The target was a CheW-like domain-containing protein from Anaeromyxobacter, with this sequence: MAEPASGPAERAPGAAPAAARHVVFRAGGERFALPLEAVREVVVPQPPYARVPRAPAAVRGAMNLRGRVVAVVELAPLVGLPPDALGPGQGHLLVLDRDRRGLGVWVASVLGVEPLAPPREGAFEPGRLDRGVAEVRGAAVTVLDADVLEARAAALFRSA

The starting binder was this nanobody, numbered sequentially rather than by an antibody scheme: QVQLQESGGGLVQAGGSLRLSCAASGYTFSIPAMGWYRQAPGKEREFVAAIRFYGYINDADSVKGRFTISRDNAKNTVYLQMNSLKPEDTAVYYCAAQDALDPSYLYWGQGTQVTVSS

This is the structural model for those sequences.
Amino acid sequence: MAEPASGPAERAPGAAPAAARHVVFRAGGERFALPLEAVREVVVPQPPYARVPRAPAAVRGAMNLRGRVVAVVELAPLVGLPPDALGPGQGHLLVLDRDRRGLGVWVASVLGVEPLAPPREGAFEPGRLDRGVAEVRGAAVTVLDADVLEARAAALFRSA
Amino acid sequence: QVQLQESGGGLVQAGGSLRLSCAASGYTFSIPAMGWYRQAPGKEREFVAAIRFYGYINDADSVKGRFTISRDNAKNTVYLQMNSLKPEDTAVYYCAAQDALDPSYLYWGQGTQVTVSS
């Protein structure tokens, strides 16, 4: 259930990029944002988690979300930060399930949904997770590439 | 593997317009970013524009305001509308598509020639 976005169809030359809604959240002691459209839903993690053998520490396991298996992967290590000190049912899970691959990214807290202008970017750098920094209420927020994030999280299961 | 088919290149006078298309096939997952690079004779390939699955765009300063990238996710097709063409836009334009499992890897098309006469 997504509302039609005012997409980037056609703009007048020189117009500023339109602000788009983003989920703003904390992980690893820092603030991040993902496009709202990239996040299927936000849920409270539902332990106990099924163990995933030989998975890296960032993979906390898998949970049942209304009959679907969803992986629980910590965001902080994926962005190079120390893991959050959270109990199994604490924090929030951002479900990134575009291809129904059952991926949940575990974050310390969701701060809300904010309109953000796209961060200024130069040339496209394939594989770069950080799209740049925006400001929300006086604080820096790192905007992440949802596709790269999903791929990095999914790769953890192929290595297992 | 992903295969990319470009179309829409050709010869056009300065000030004119062209629309490039690139359709992808052979994929297992939805395609993250799709985009365009170009290479003029005697020069290195340069980035033109890219569009992510969720609609976020990068474009090079040299084409900003003149070229518009878009995509149709249902058709796995990316488009480049090129307006106000200049002779310096003459190049082979290559479609690129990001691998869903290794996002640092790009698949490439064969290229389509765009020639802008003065």

Every structure and every change in binding I describe was a computer prediction, and none was measured.

The first candidate had proline in place of the binder's Leu106, and relative to the starting design, its predicted interaction with the target was far weaker. Leu106, in CDR3, had rested against the target's Pro126, and the mutant could not be placed on the target with confidence. Proline has less reach than leucine and also restricts the backbone, so either change may have mattered. The starting design remained the incumbent, the best so far.

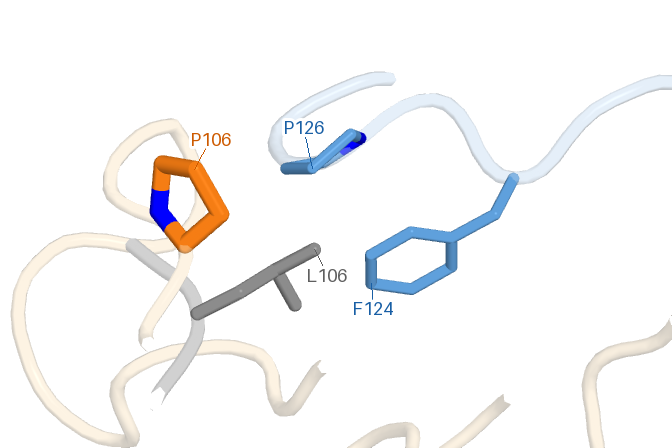
Proline in place of Leu106, near the target's Phe124 and Pro126, with the old side chain gray, the new one orange and target residues blue. These views use one predicted model apiece and draw its polar contacts as dashes; the text counts only contacts that most of the models share.

The next candidate had glycine in place of Phe29, serine in place of Tyr54 and isoleucine in place of Leu106. In predicted binding, the incumbent held a large advantage. Phe29, in CDR1, had lain against the target's Asp99 and Arg101. Tyr54, in CDR2, had touched the target's Glu37 and Ala38 and hydrogen-bonded to its Arg98. No reliable complex emerged, plausibly because aromatic surface had been stripped away, though I could not blame any one mutation.

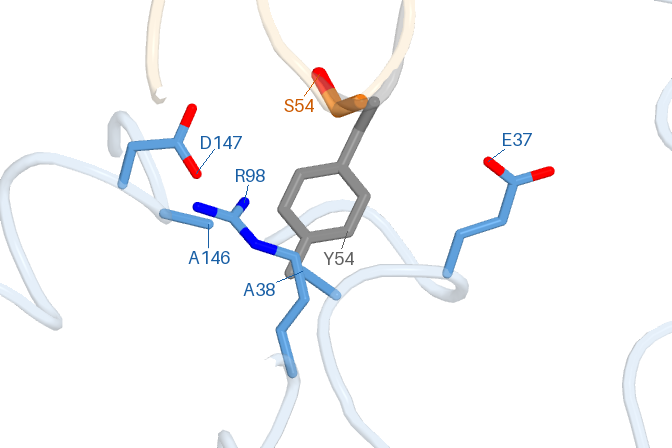
Serine in place of Tyr54, overlaid on the earlier pose, near the target's Glu37, Ala38 and Arg98.

Arginine in place of Ser30 brought a large loss in predicted affinity. This CDR1 serine had hydrogen-bonded to the target's Arg98 and Asp99, and its backbone had also bonded to Asp99. The candidate's placement was uncertain, but a long, positive side chain probably fitted poorly in a close polar contact beside another arginine.

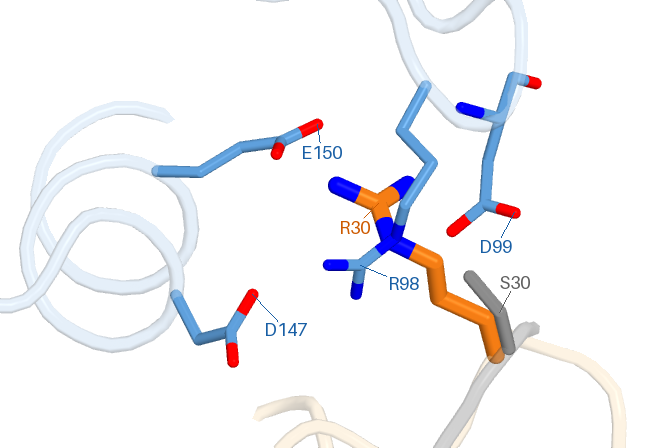
Arginine in place of Ser30, overlaid on the earlier pose, near the target's Arg98 and Asp99.

Then came leucine in place of Phe53, asparagine in place of Tyr54 and valine in place of Leu101. If I had to sum up the prediction, it would be much worse. Both CDR2 rings had leaned on the target's Arg98, whereas Leu101, in CDR3, had only grazed the target's Arg101, Ala151 and Arg158. Aromatic rings often pair well with arginine, so I suspected their loss, but there was no dependable structure and the mutations were not separated.

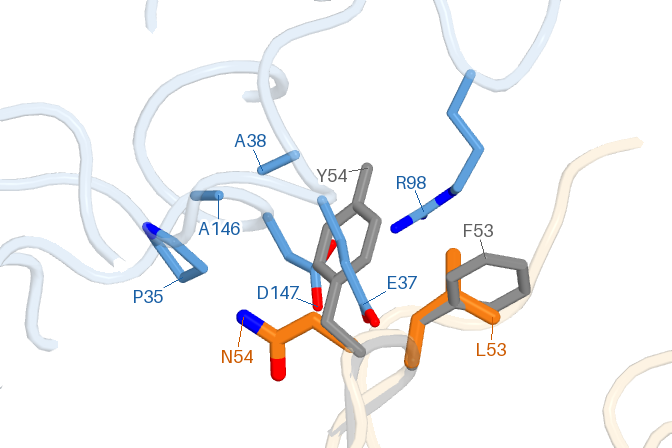
Asparagine in place of Tyr54 and leucine in place of Phe53, overlaid on the earlier pose, near the target's Glu37, Ala38 and Arg98.

The binder was next given histidine in place of Pro32, and its modelled grip loosened greatly. Pro32, in CDR1, had sat against the target's Asp147. Histidine is bulkier and leaves the backbone freer, so it may have crowded that spot or changed the loop's shape. Its own contacts could not be established.

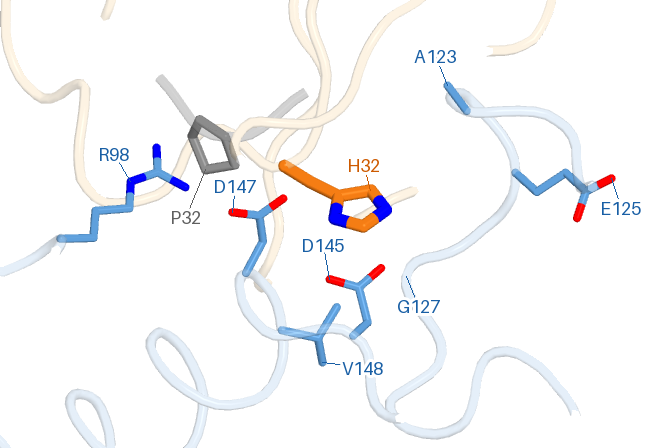
Histidine in place of Pro32, near the target's Asp145, Asp147 and Val148.

With aspartate in place of Tyr54, glutamine in place of Asn58 and glycine in place of Leu101, computed affinity turned out far lower. Asn58, in CDR2, had hydrogen-bonded to the target's Glu121 and the backbone of Gly122, while touching Phe124. Glutamine might have overshot those partners, and aspartate would have brought a negative charge near the target's Glu37. With combined mutations and no trustworthy complex, both ideas remained guesses.

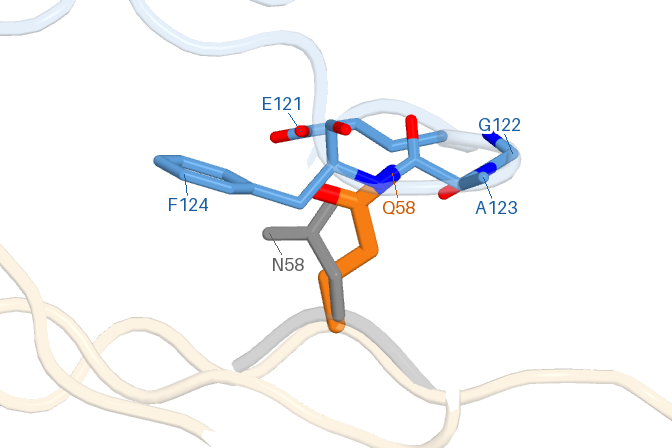
Glutamine in place of Asn58, overlaid on the earlier pose, near the target's Glu121, Gly122 and Phe124.

Relative to the incumbent, asparagine in place of Ser104 left the predicted interaction about the same. This CDR3 serine had brushed the target's Pro126 and Gly127, and asparagine brushed only Gly127. Elsewhere, the binder's Asn58 and Gln98 gained hydrogen bonds to the target's backbone, while its Phe47 lost contact with the target's Ala123. A peripheral position apparently tolerated another small polar residue, but the extra bonds brought no clear benefit, and the mutation was not kept.

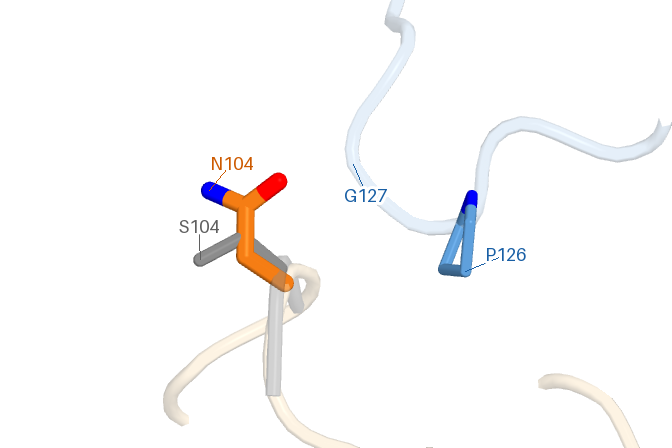
Asparagine in place of Ser104, near the target's Pro126 and Gly127.

When methionine in place of Tyr54 met the incumbent, predicted binding favored the incumbent by a wide margin. Here the tyrosine was changed alone, and that sufficed to leave the binder without a convincing position. Methionine is hydrophobic but has neither ring nor hydroxyl, which suggested that the flat surface, the hydrogen bond to the target's Arg98, or both were important.

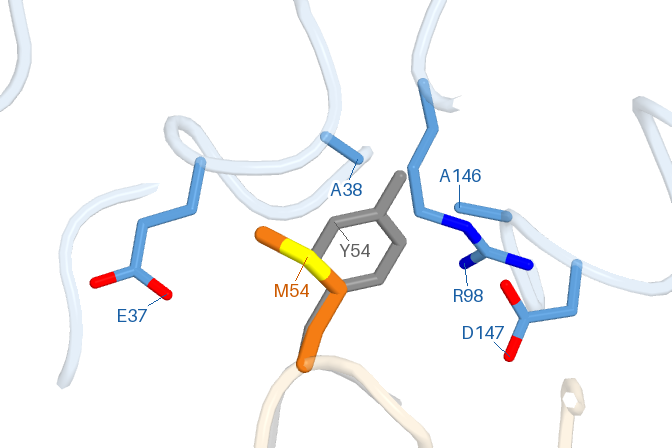
Methionine in place of Tyr54, overlaid on the earlier pose, near the target's Glu37, Ala38 and Arg98.

The candidate with asparagine in place of Ser30 showed a steep loss in computed affinity. Asparagine can form hydrogen bonds, yet no credible arrangement showed it taking over serine's bonds to the target's Arg98 and Asp99. Since both a neutral and a charged replacement had failed, size seemed a better explanation than charge alone.

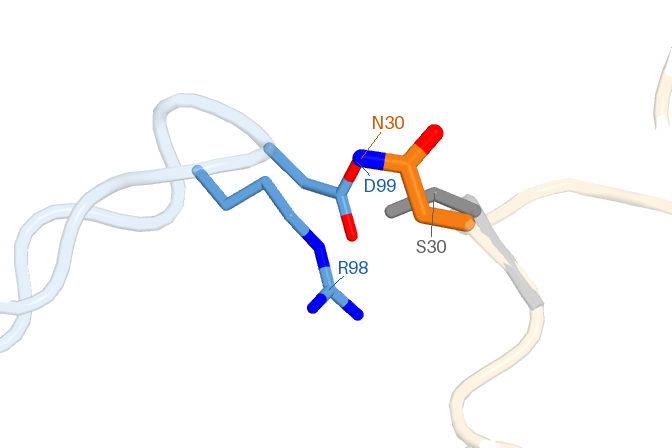
Asparagine in place of Ser30, overlaid on the earlier pose, near the target's Arg98 and Asp99.

For valine in place of Phe53, my summary of the prediction would be far worse. The candidate had no well-defined position on the target. Short, branched valine presumably could not cover the target's Arg98 as the ring had, so being hydrophobic was apparently not enough.

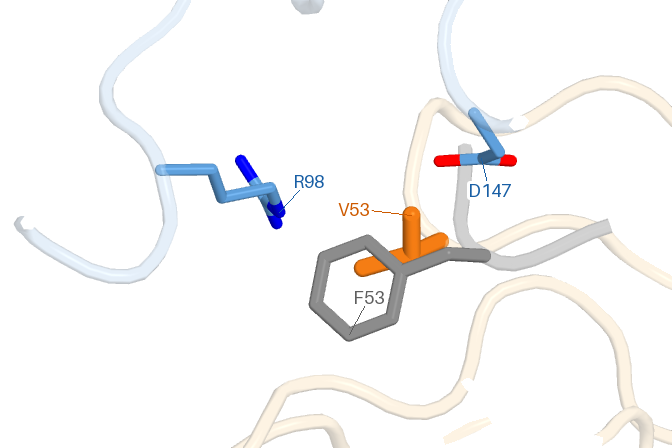
Valine in place of Phe53, near the target's Arg98 and Asp147.

With phenylalanine in place of Leu106, the binder's predicted grip became much looser. The resulting geometry was too uncertain to show what became of the contact with the target's Pro126. As compact proline and bulky phenylalanine had each failed alone, I inferred that this spot suited leucine's particular size and shape.

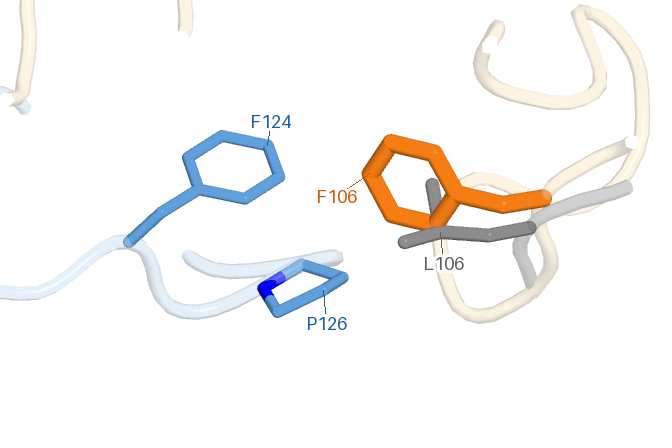
Phenylalanine in place of Leu106, near the target's Phe124 and Pro126.

After aspartate in place of Pro32, tyrosine in place of Phe53 and isoleucine in place of Tyr56, expected affinity came out far lower. Tyr56, in CDR2, had nestled against the target's His22, Pro35 and Arg131. Losing that ring could have hurt, as could putting an acid beside the target's Asp147, but the complex was unresolved and the individual effects stayed unknown.

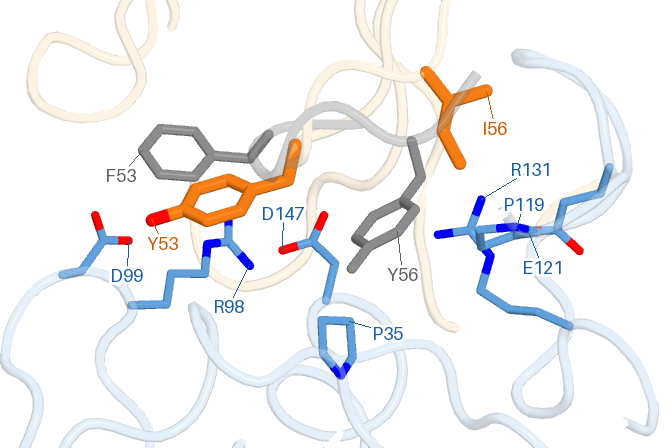
Isoleucine in place of Tyr56 and tyrosine in place of Phe53, near the target's Pro35, Arg98 and Arg131.

Compared with the incumbent, tyrosine in place of Arg52 made the modelled interaction far weaker. Arg52, in CDR2, had formed salt bridges with the target's Glu121 and Asp145. It had also pressed against the target's Phe124 and Arg131, despite the latter's like charge. No firm placement was found for the mutant, perhaps because nothing made up for the salt bridges.

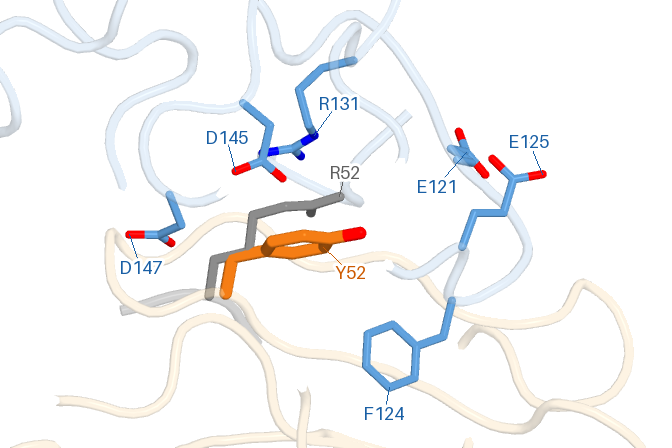
Tyrosine in place of Arg52, near the target's Glu121, Arg131 and Asp145.

Another candidate had tyrosine in place of Arg52, alanine in place of Gln98 and tyrosine in place of Leu101. Against the incumbent, the advantage in predicted binding went to the candidate. Tyr52 gave up the salt bridges but still lay against the target's Phe124 and Arg131, and a hydrogen bond to Arg131 replaced the like-charge encounter. In CDR3, Gln98 had skimmed the target's Phe124, Pro126, Gly127 and Val148, whereas Ala98 skimmed only Pro126. Tyr101 settled against the target's Arg158, which leucine had hardly reached.

Elsewhere, the binder's framework Tyr37 gained contact with the target's Phe124. The binder's Phe47 and Tyr56 lost touch with the target's Ala123 and His22, respectively, and its Pro103 lost a backbone hydrogen bond to the target's Gly127. Because Tyr52 alone had fared so poorly, relief of repulsion could not be the whole explanation. One or both CDR3 mutations evidently made the difference, perhaps by letting the interface resettle. All three were carried forward in the new incumbent.

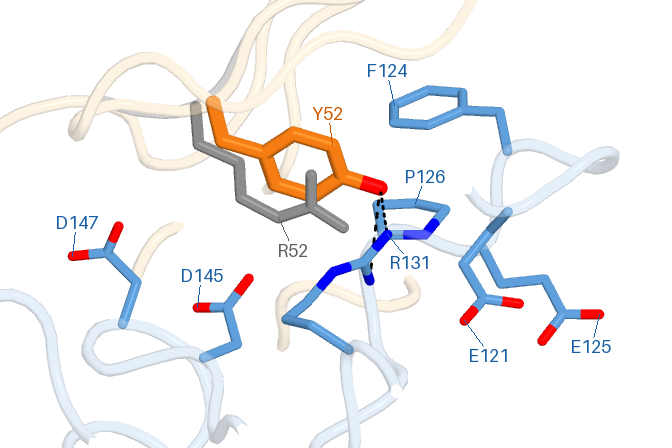
Tyrosine in place of Arg52, near the target's Phe124, Pro126 and Arg131.

Tryptophan in place of Phe29, made on that incumbent, brought a gain in predicted affinity. Like phenylalanine, it lay against the target's Asp99 and Arg101, and its larger ring may have covered them better. Meanwhile, the binder's Phe47 picked up the target's Gly122 and Ala123, and its Tyr56 regained the target's His22, so some of the benefit may have arisen at a distance. The mutation was kept.

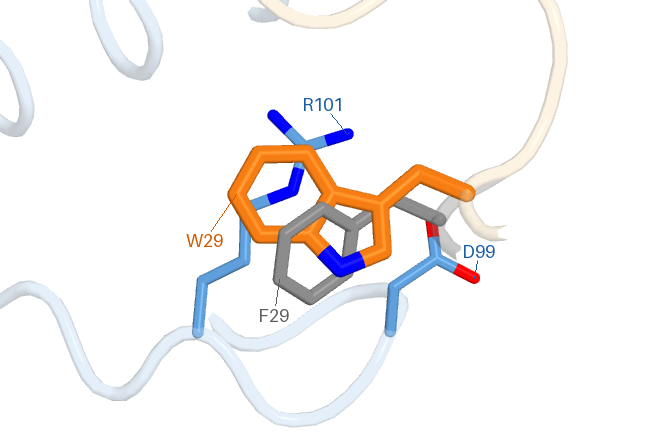
Tryptophan in place of Phe29, near the target's Asp99 and Arg101.

That candidate, carrying Trp29, Tyr52, Ala98 and Tyr101, was the best overall, with a confidently modelled interface and far better predicted binding than the start: QVQLQESGGGLVQAGGSLRLSCAASGYTWSIPAMGWYRQAPGKEREFVAAIYFYGYINDADSVKGRFTISRDNAKNTVYLQMNSLKPEDTAVYYCAAADAYDPSYLYWGQGTQVTVSS

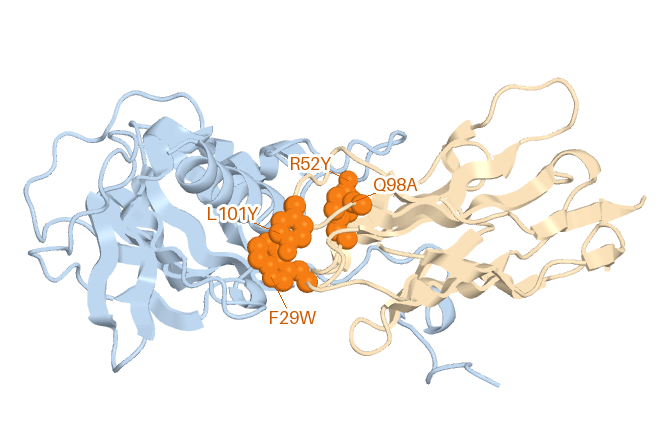
The whole final complex, with the target pale blue, the binder pale orange and side chains that differ from the start as orange spheres.

So what did this target want from a binder? The predictions favored aromatic side chains against its arginines: the binder's Trp29 on Arg101, Phe53 and Tyr54 on Arg98, and Tyr52 and Tyr56 on Arg131. They also favored a small serine at binder position 30, bonding to the target's Asp99, proline at 32 against its Asp147, and leucine at 106 against its Pro126. In the final model, the binder's Ala33, Tyr37, Phe47 and Ala50 gathered around the target's Phe124, and the binder's Asp59 formed a salt bridge with the target's Arg120, although none of those positions was varied.

The predictions argued against enlarging Ser30, removing the ring at 53 or 54, and replacing Pro32 or Leu106. They also argued against giving up Arg52's salt bridges in isolation, since tyrosine there was favored only in the company of Ala98 and Tyr101.